# Fitting a nanobody to a fungal DRBM domain-containing protein

A protein surface built largely from loops poses an awkward chemical problem. Its exposed backbone and polar side chains are already well served by water, so a binder must replace the hydrogen bonds it displaces while also fitting the nonpolar groups between them. The target here, a DRBM domain-containing protein from *Rhizoctonia solani*, presents such a surface.

The target sequence, which may be one domain of the full protein: MARRYTLFVGTRDDYNDYNWLEAIETWAQRSRHKLEWMVDKSEDKYTARISIDGNLVSHVIGTGNNLRSARIKLIQELDRSEPAILTI

The starting nanobody (VHH): QVQLVETGGGLVQAGGSLRLSCAASGSTSSILAMGWFRQAPGKEREFVATITTGDGRTYYADSVKGRFTISRDNGKNMVYLQMHSLKPEDTAIYYCAAEARDPSNPNRLVNYWGQGTQVTVSS

The two are predicted to dock like this:
């Protein structure tokens, strides 16, 4: 049975300034997962999706006004997903 | 291990409504989310909407927000896509999709797809 891995460490004040990109990369390295990002742009909006170990995470997306914000939003949605997506 | 069957597609005039249904069977306890993708001729398959099995959180493509609603019947492994204010550009084959844990390797995610149902919106 896979156990939930939580990326966020801190208080609610830290949440928006947290280094989400570093946190998911650390998870992937420690848990031996390979990440592949897919980001599309349409009409000034960016939509991010991610594949883990060659499998698209099809039910979670991140959107934002630029590439970085779309990816961060995706990571935040992954971290709070129920049932857990990120595991060890 | 998971089978998905879509129903509810058809021909409708612009401005009209349709409701798609998807029934999941098999190893459904491993499903993390269910949703809908669509593919128009000559285009890549695109995300439409998903709903998670745990907390019922929903996600929508910008092109359908405010017009489509995804919902789930927790007791029956059914997912619905209620479509309103349909436009000719909504014409596509709509696929039900499920994302699940692989029971043989629970650290791995797998995707399951239905056979698709045609939605045609005439002007």
């Amino acid at each position: 049975m896979a156990r939930r891995y939580t990326l966020f460490v801190g208080t609610r004040d830290d949440y928006n300034d947290y280094n989400w990109l570093e946190a998911i990369e650390t998870w992937a390295q420690r848990s031996r997962h390979k990440l592949e990002w897919m980001v599309d742009k349409s009409e000034d909006k960016y939509t991010a999706r991610i594949s883990i170990d060659g499998n698209l995470v099809s039910h979670v997306i991140g959107t934002g006004n630029n590439l970085r914000s779309a990816r961060i939003k995706l990571i935040q949605e992954l971290d709070r997903s129920e049932p857990a997506i990120l595991t060890i | 291990q998971v089978q998905l069957v879509e129903t509810g597609g058809g021909l409708v005039q612009a401005g009209g409504s349709l409701r798609l249904s998807c029934a999941a069977s098999g190893s459904t306890s491993s499903i993390l989310a269910m949703g809908w993708f669509r593919q128009a001729p000559g285009k890549e398959r695109e995300f439409v909407a998903t709903i998670t099995t745990g907390d019922g959180r929903t996600y929508y493509a910008d092109s359908v927000k405010g017009r489509f609603t995804i919902s789930r019947d927790n007791g029956k492994n059914m997912v619905y896509l209620q479509m309103h204010s349909l436009k000719p550009e909504d014409t596509a084959i709509y696929y039900c999709a499920a994302e699940a844990r692989d029971p043989s390797n629970p650290n791995r995610l797998v995707n399951y797809w239905g056979q698709g149902t045609q939605v045609t919106v005439s002007s």

All structures and outcomes come from computational prediction rather than measurement, and real binding may differ. Residues are numbered sequentially along each chain, not by an antibody scheme. In each round a script makes one edit to the parent, the best design so far.

## The CDR2 and CDR3 loops

Round 1 makes the edit N107W in CDR3, the third of the nanobody's variable loops. The starting design has no reliable placement on the target, so its Asn107 has no assignable partners. Predicted binding is about the same. The large indole ring leaves the placement unresolved, and the edit is dropped.

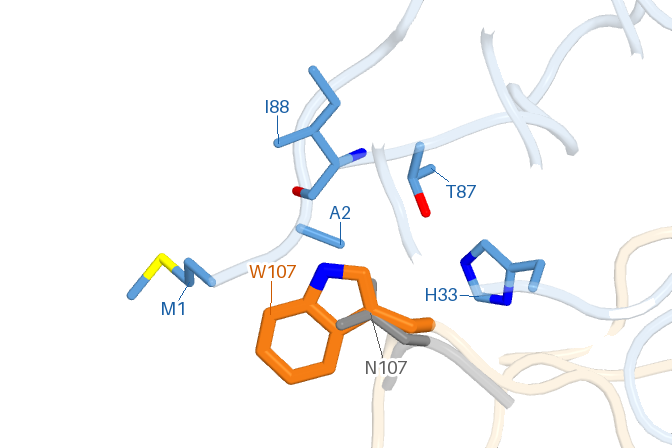
N107W near target His33, Thr87 and Ile88, with the old side chain gray, the new one orange and target residues blue, as in all close-ups. These views use one predicted model apiece and draw its polar contacts as dashes; a bond that most other predictions lack is treated as absent in the text.

Round 2 tries D55S in CDR2, removing the charge of binder Asp55, whose contacts are likewise unknown. The variant is neither a better nor a poorer predicted binder. Its position remains uncertain, and the parent stays.

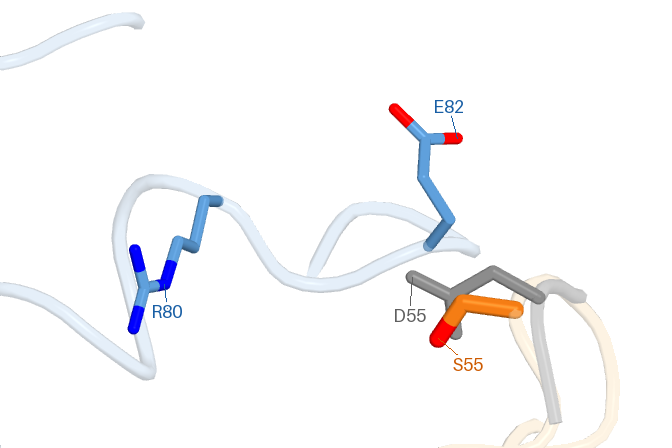
D55S, shown with target Arg80 and Glu82.

Round 3 applies the same exchange to CDR3 with D102S, again at an aspartate with no defined partner. The prediction hardly moves. Removing either negative charge alone is evidently not enough to settle the nanobody.

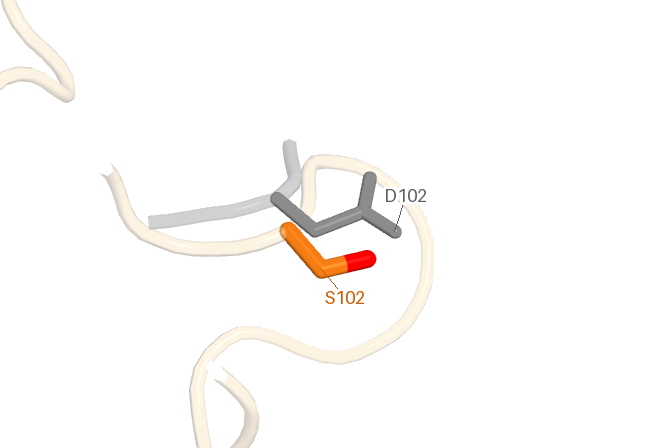
D102S, with no target residue close enough to be drawn.

In round 4, N111Y replaces the small amide of binder Asn111, as yet unplaced, with a phenol ring. This variant is predicted to bind more weakly and is discarded. Neither design docks convincingly, so contacts cannot explain the loss.

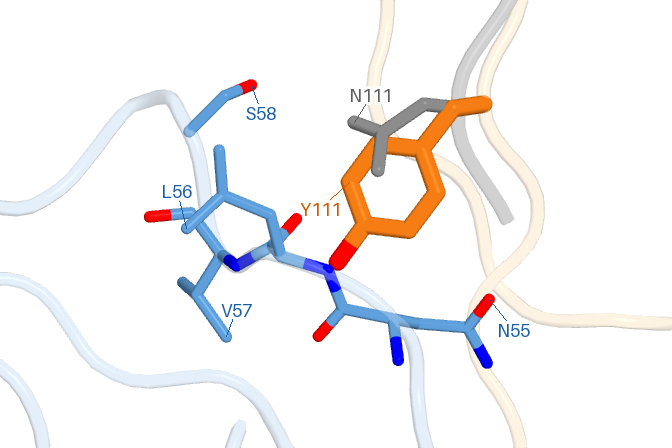
N111Y beside target Asn55, Leu56, Val57 and Ser58.

Round 5 returns to binder Asn107, still without assigned contacts, for N107T. Predicted binding is essentially unchanged. A small, branched alcohol does no more than tryptophan to define the complex, and asparagine stays.

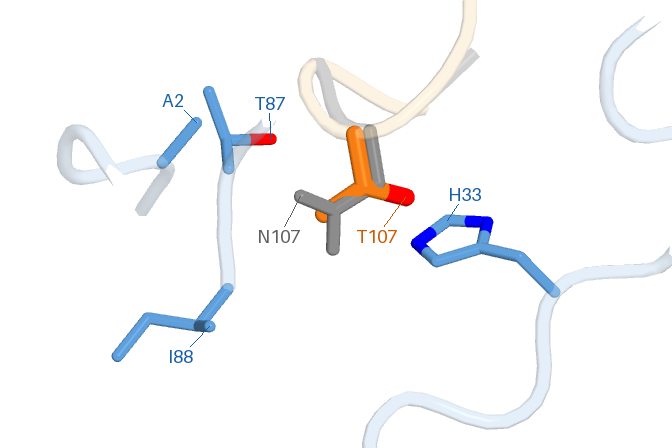
N107T near target Ala2, His33, Thr87 and Ile88.

Round 6 enlarges binder Thr53, another CDR2 residue of unknown contacts, through T53Y. The variant comes out about level with the parent. No dependable arrangement emerges, and the edit is not kept.

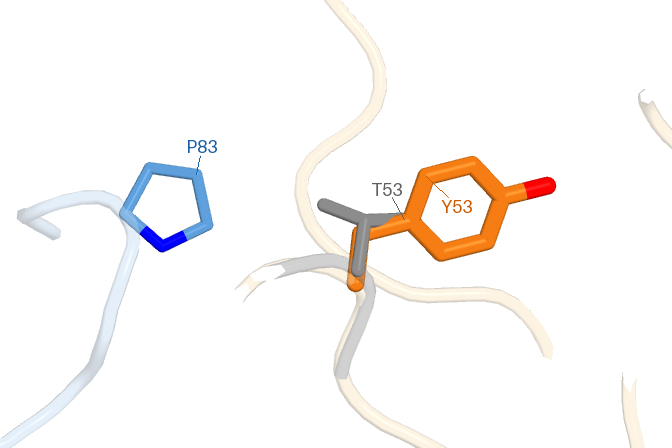
T53Y, shown with target Pro83.

Round 7 exchanges one ring for another in CDR2 with Y59H; binder Tyr59 has no established partner. The result is a far better predicted binder and becomes the parent. The nanobody now takes a defined position, with its His59 resting against target His59 and Ile61 (the shared number is a coincidence). Imidazole is smaller than phenol and carries hydrogen-bonding atoms within the ring, which may suit this partly polar, partly greasy patch.

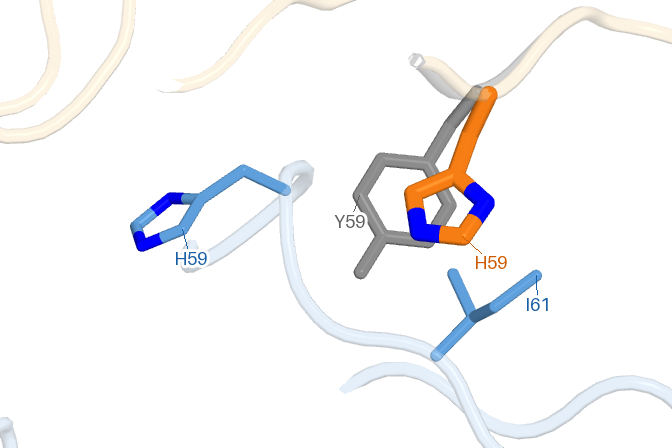
Y59H with target His59 and Ile61, the old binder laid onto the new pose.

## Around target His59 and the neighboring loops

Round 8 makes T50V in CDR2, where binder Thr50 lies against target His59. The modelled interface improves, and Val50 is carried forward. Valine touches the same histidine, while binder Glu99 stops packing against it but still forms hydrogen bonds to it. Because valine has nearly the shape of threonine, with a methyl in place of the hydroxyl, the likely benefit is avoiding the burial of a poorly satisfied polar group.

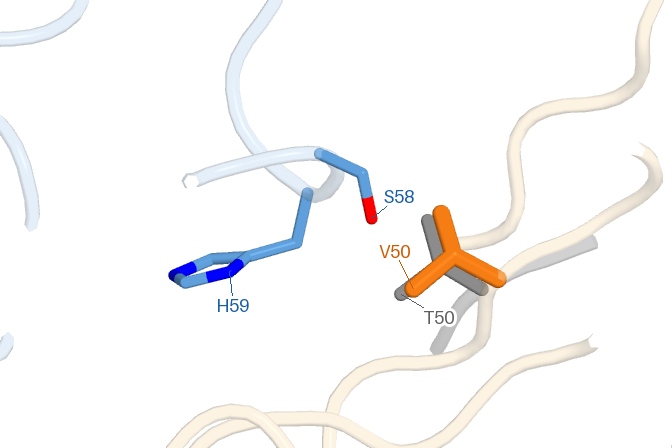
T50V beside target Ser58 and His59.

Round 9 shortens a CDR3 side chain with R108S. Binder Arg108 forms a salt bridge with target Asp53, hydrogen bonds to the backbone of target Arg32, and meets target His33 through both packing and a hydrogen bond. The variant is predicted to bind much more weakly, so arginine stays. Ser108 makes no lasting contact, and binder Asn107 loses its packing against target Ile88, although binder Glu99 regains its own against target His59. Serine presumably lacks both the reach and the charge to hold this side of the site.

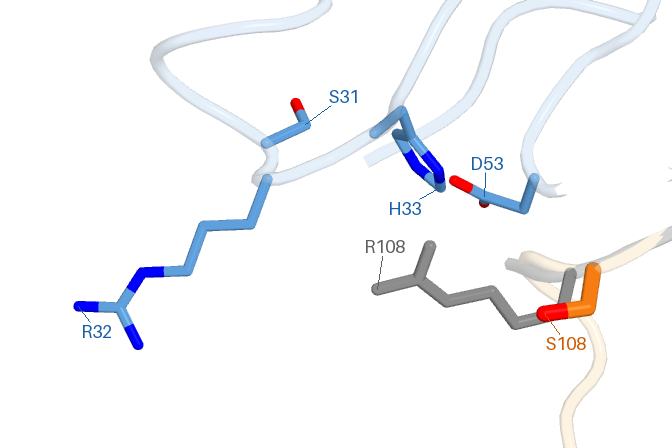
R108S with target Ser31, Arg32, His33 and Asp53.

In round 10, E99G removes a CDR3 side chain altogether. Binder Glu99 lies along target Val57 and Ser58 and hydrogen bonds to both the backbone and side chains of target Ser58 and His59. The modelled interface deteriorates sharply, and the edit is rejected. The nanobody no longer has a dependable position, probably because those hydrogen bonds are gone; glycine may also loosen the loop.

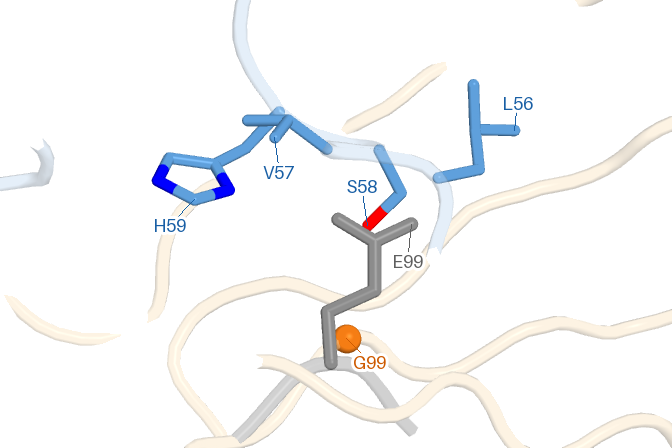
E99G beside target Leu56, Val57, Ser58 and His59.

Round 11 tests H59F at the binder histidine that sits against target His59 and Ile61. This is a far poorer predicted binder, and histidine is retained. Phenylalanine, like the original tyrosine, leaves the docking unresolved. Tyrosine's hydroxyl is therefore unlikely to be the sole obstacle: the site seems to prefer the smaller size or ring nitrogens of imidazole.

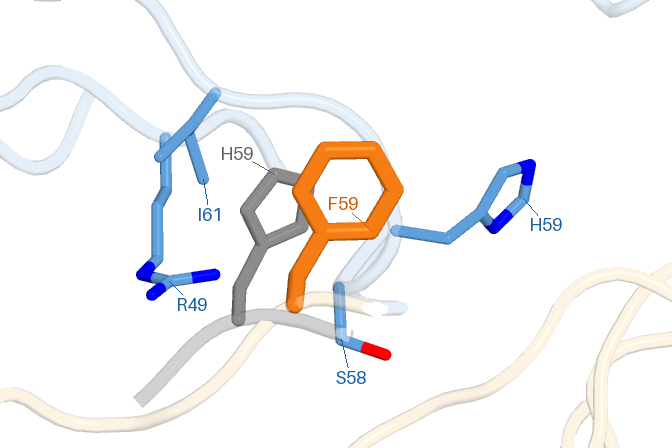
H59F with target Arg49, Ser58, His59 and Ile61.

Round 12 introduces N111M in CDR3. In the parent, binder Asn111 touches target Asn55, hydrogen bonds to it through its own backbone, and makes a further hydrogen bond to the backbone of target Leu56. Predicted binding weakens greatly, and the parent stands. No reliable contacts can be assigned to methionine. Both it and the earlier tyrosine are bulkier than asparagine and lack its amide, suggesting that a compact partner for the target backbone matters here.

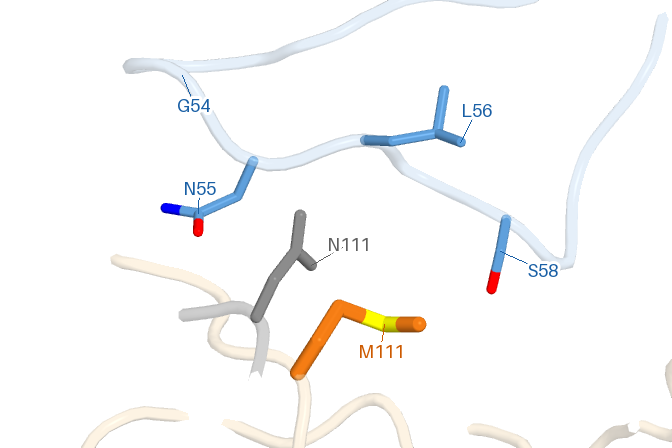
N111M near target Gly54, Asn55, Leu56 and Ser58.

Round 13 makes T52H in CDR2, where binder Thr52 leans on target His59. The variant is predicted to bind far more weakly and is set aside. Its placement becomes uncertain, perhaps because a ring is hard to accommodate among the binder residues already gathered around that histidine.

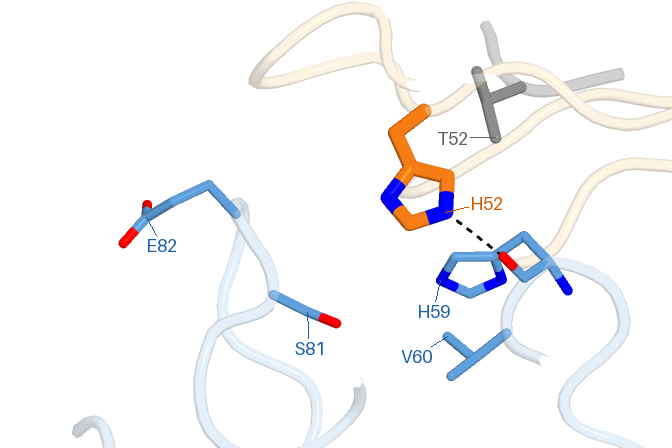
T52H with target His59, Val60, Ser81 and Glu82.

Round 14 tries E99D, keeping the charge of binder Glu99 while shortening the side chain that engages target Val57, Ser58 and His59. The modelled interface deteriorates severely, so glutamate remains. The nanobody shifts, and Asp99 instead forms a salt bridge with target Arg49. Binder Phe47 comes away from target Ser58, and binder His59 from target His59 and Ile61. Together with the glycine result, this suggests that the carboxylate must be delivered at glutamate's length. A new salt bridge need not repay the contacts lost in forming it.

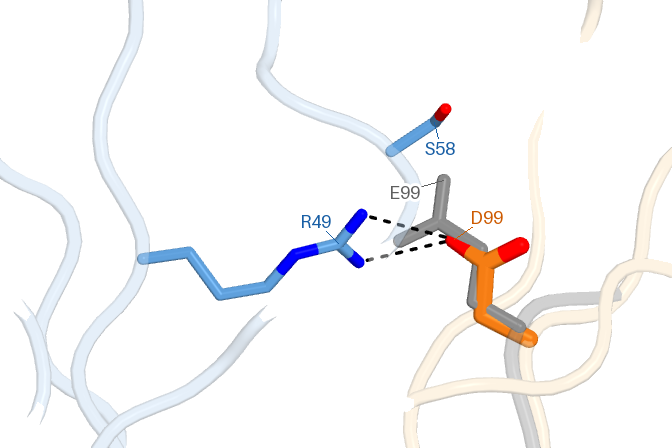
E99D with target Arg49 and Ser58, the old binder laid onto the new pose.

## The tip of CDR2

In round 15, G54R puts a long, positively charged side chain in place of binder Gly54, which has no persistent contact with the target. The variant is predicted to bind more tightly and becomes the parent. Arg54 forms a salt bridge with target Glu82 and lies against target Pro83. The gain plausibly comes from reaching an additional patch without giving up existing contacts.

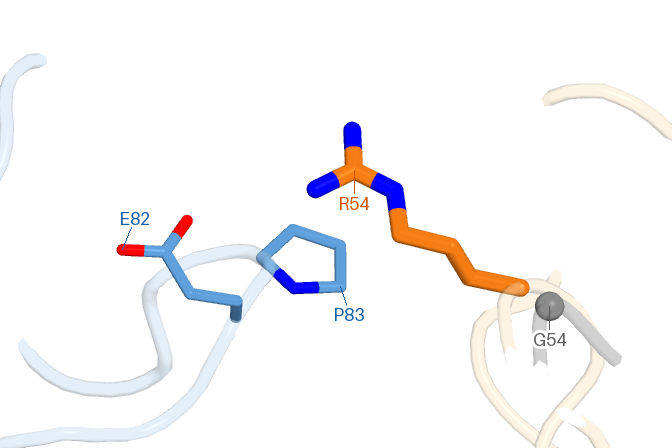
G54R beside target Glu82 and Pro83.

Round 16 repeats T52H on the parent that now carries Arg54, with binder Thr52 still touching target His59. The outcome is a much poorer predicted binder, and threonine is kept. This time the complex stays defined: His52 packs against target His59 and hydrogen bonds to its backbone, while binder Arg57 loses its own bond to that backbone. The new bond thus appears only to displace an old one, and both attempts are consistent with a ring crowding this position.

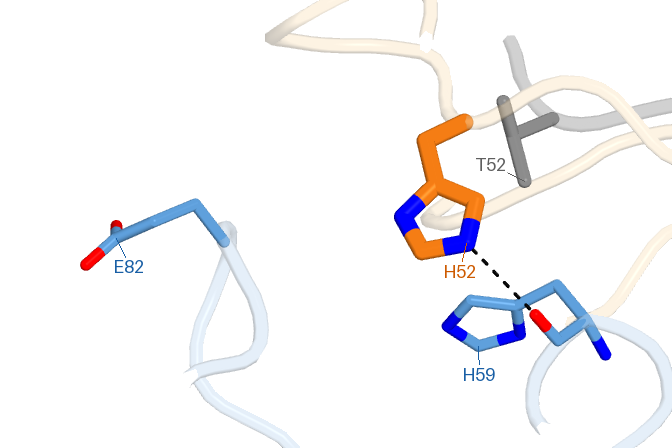
T52H with target His59 and Glu82.

## The assembled interface

The best design carries T50V, G54R and Y59H, all in CDR2. It is a far better predicted binder than the start, and its interface is modelled with confidence.

Its sequence: QVQLVETGGGLVQAGGSLRLSCAASGSTSSILAMGWFRQAPGKEREFVAVITTRDGRTHYADSVKGRFTISRDNGKNMVYLQMHSLKPEDTAIYYCAAEARDPSNPNRLVNYWGQGTQVTVSS

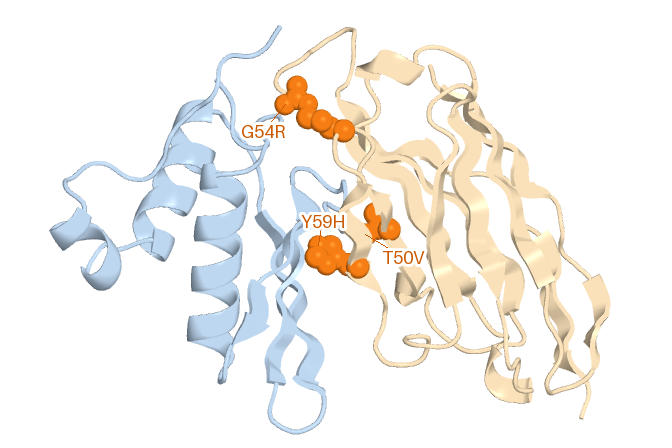
The whole final complex, with the target pale blue, the binder pale orange and the side chains that differ from the start as orange spheres.

Target His59 is the hub. Binder Leu32, Ala33, Val50, Thr52 and His59 pack around it, while binder Arg57, His59 and Glu99 hydrogen bond to its backbone. The nanobody framework contributes too, with Phe37 against target Leu56 and Phe47 against target Arg49 and Ser58.

CDR3 also reaches the target's C-terminal stretch, where binder Arg101 bonds to the backbone of target Ala84 and Ile85, and binder Asn107 to target Thr87 and Ile88. The neutral edits at binder positions 53, 55, 102 and 107 all precede a defined complex, so they do not show that these positions are free to vary in the finished one.

## What this target wants from a binder

The predictions favor compact side chains around target His59: histidine at binder position 59, the source of the largest gain, nonpolar valine at 50, and threonine rather than histidine at 52. Along the target loop from Asn55 to His59, they favor hydrogen-bonding groups of suitable length, namely binder Glu99 and Asn111. On the flanks they favor long, positive side chains, with binder Arg108 reaching target Asp53 and binder Arg54 reaching target Glu82.

In the binder, the predictions argue against six-membered aromatic rings at 59, added bulk at 52 or 111, and shortened side chains at 99 or 108. They reward a new salt bridge when it extends the existing interface, but not a salt bridge or hydrogen bond that displaces the contacts around target His59.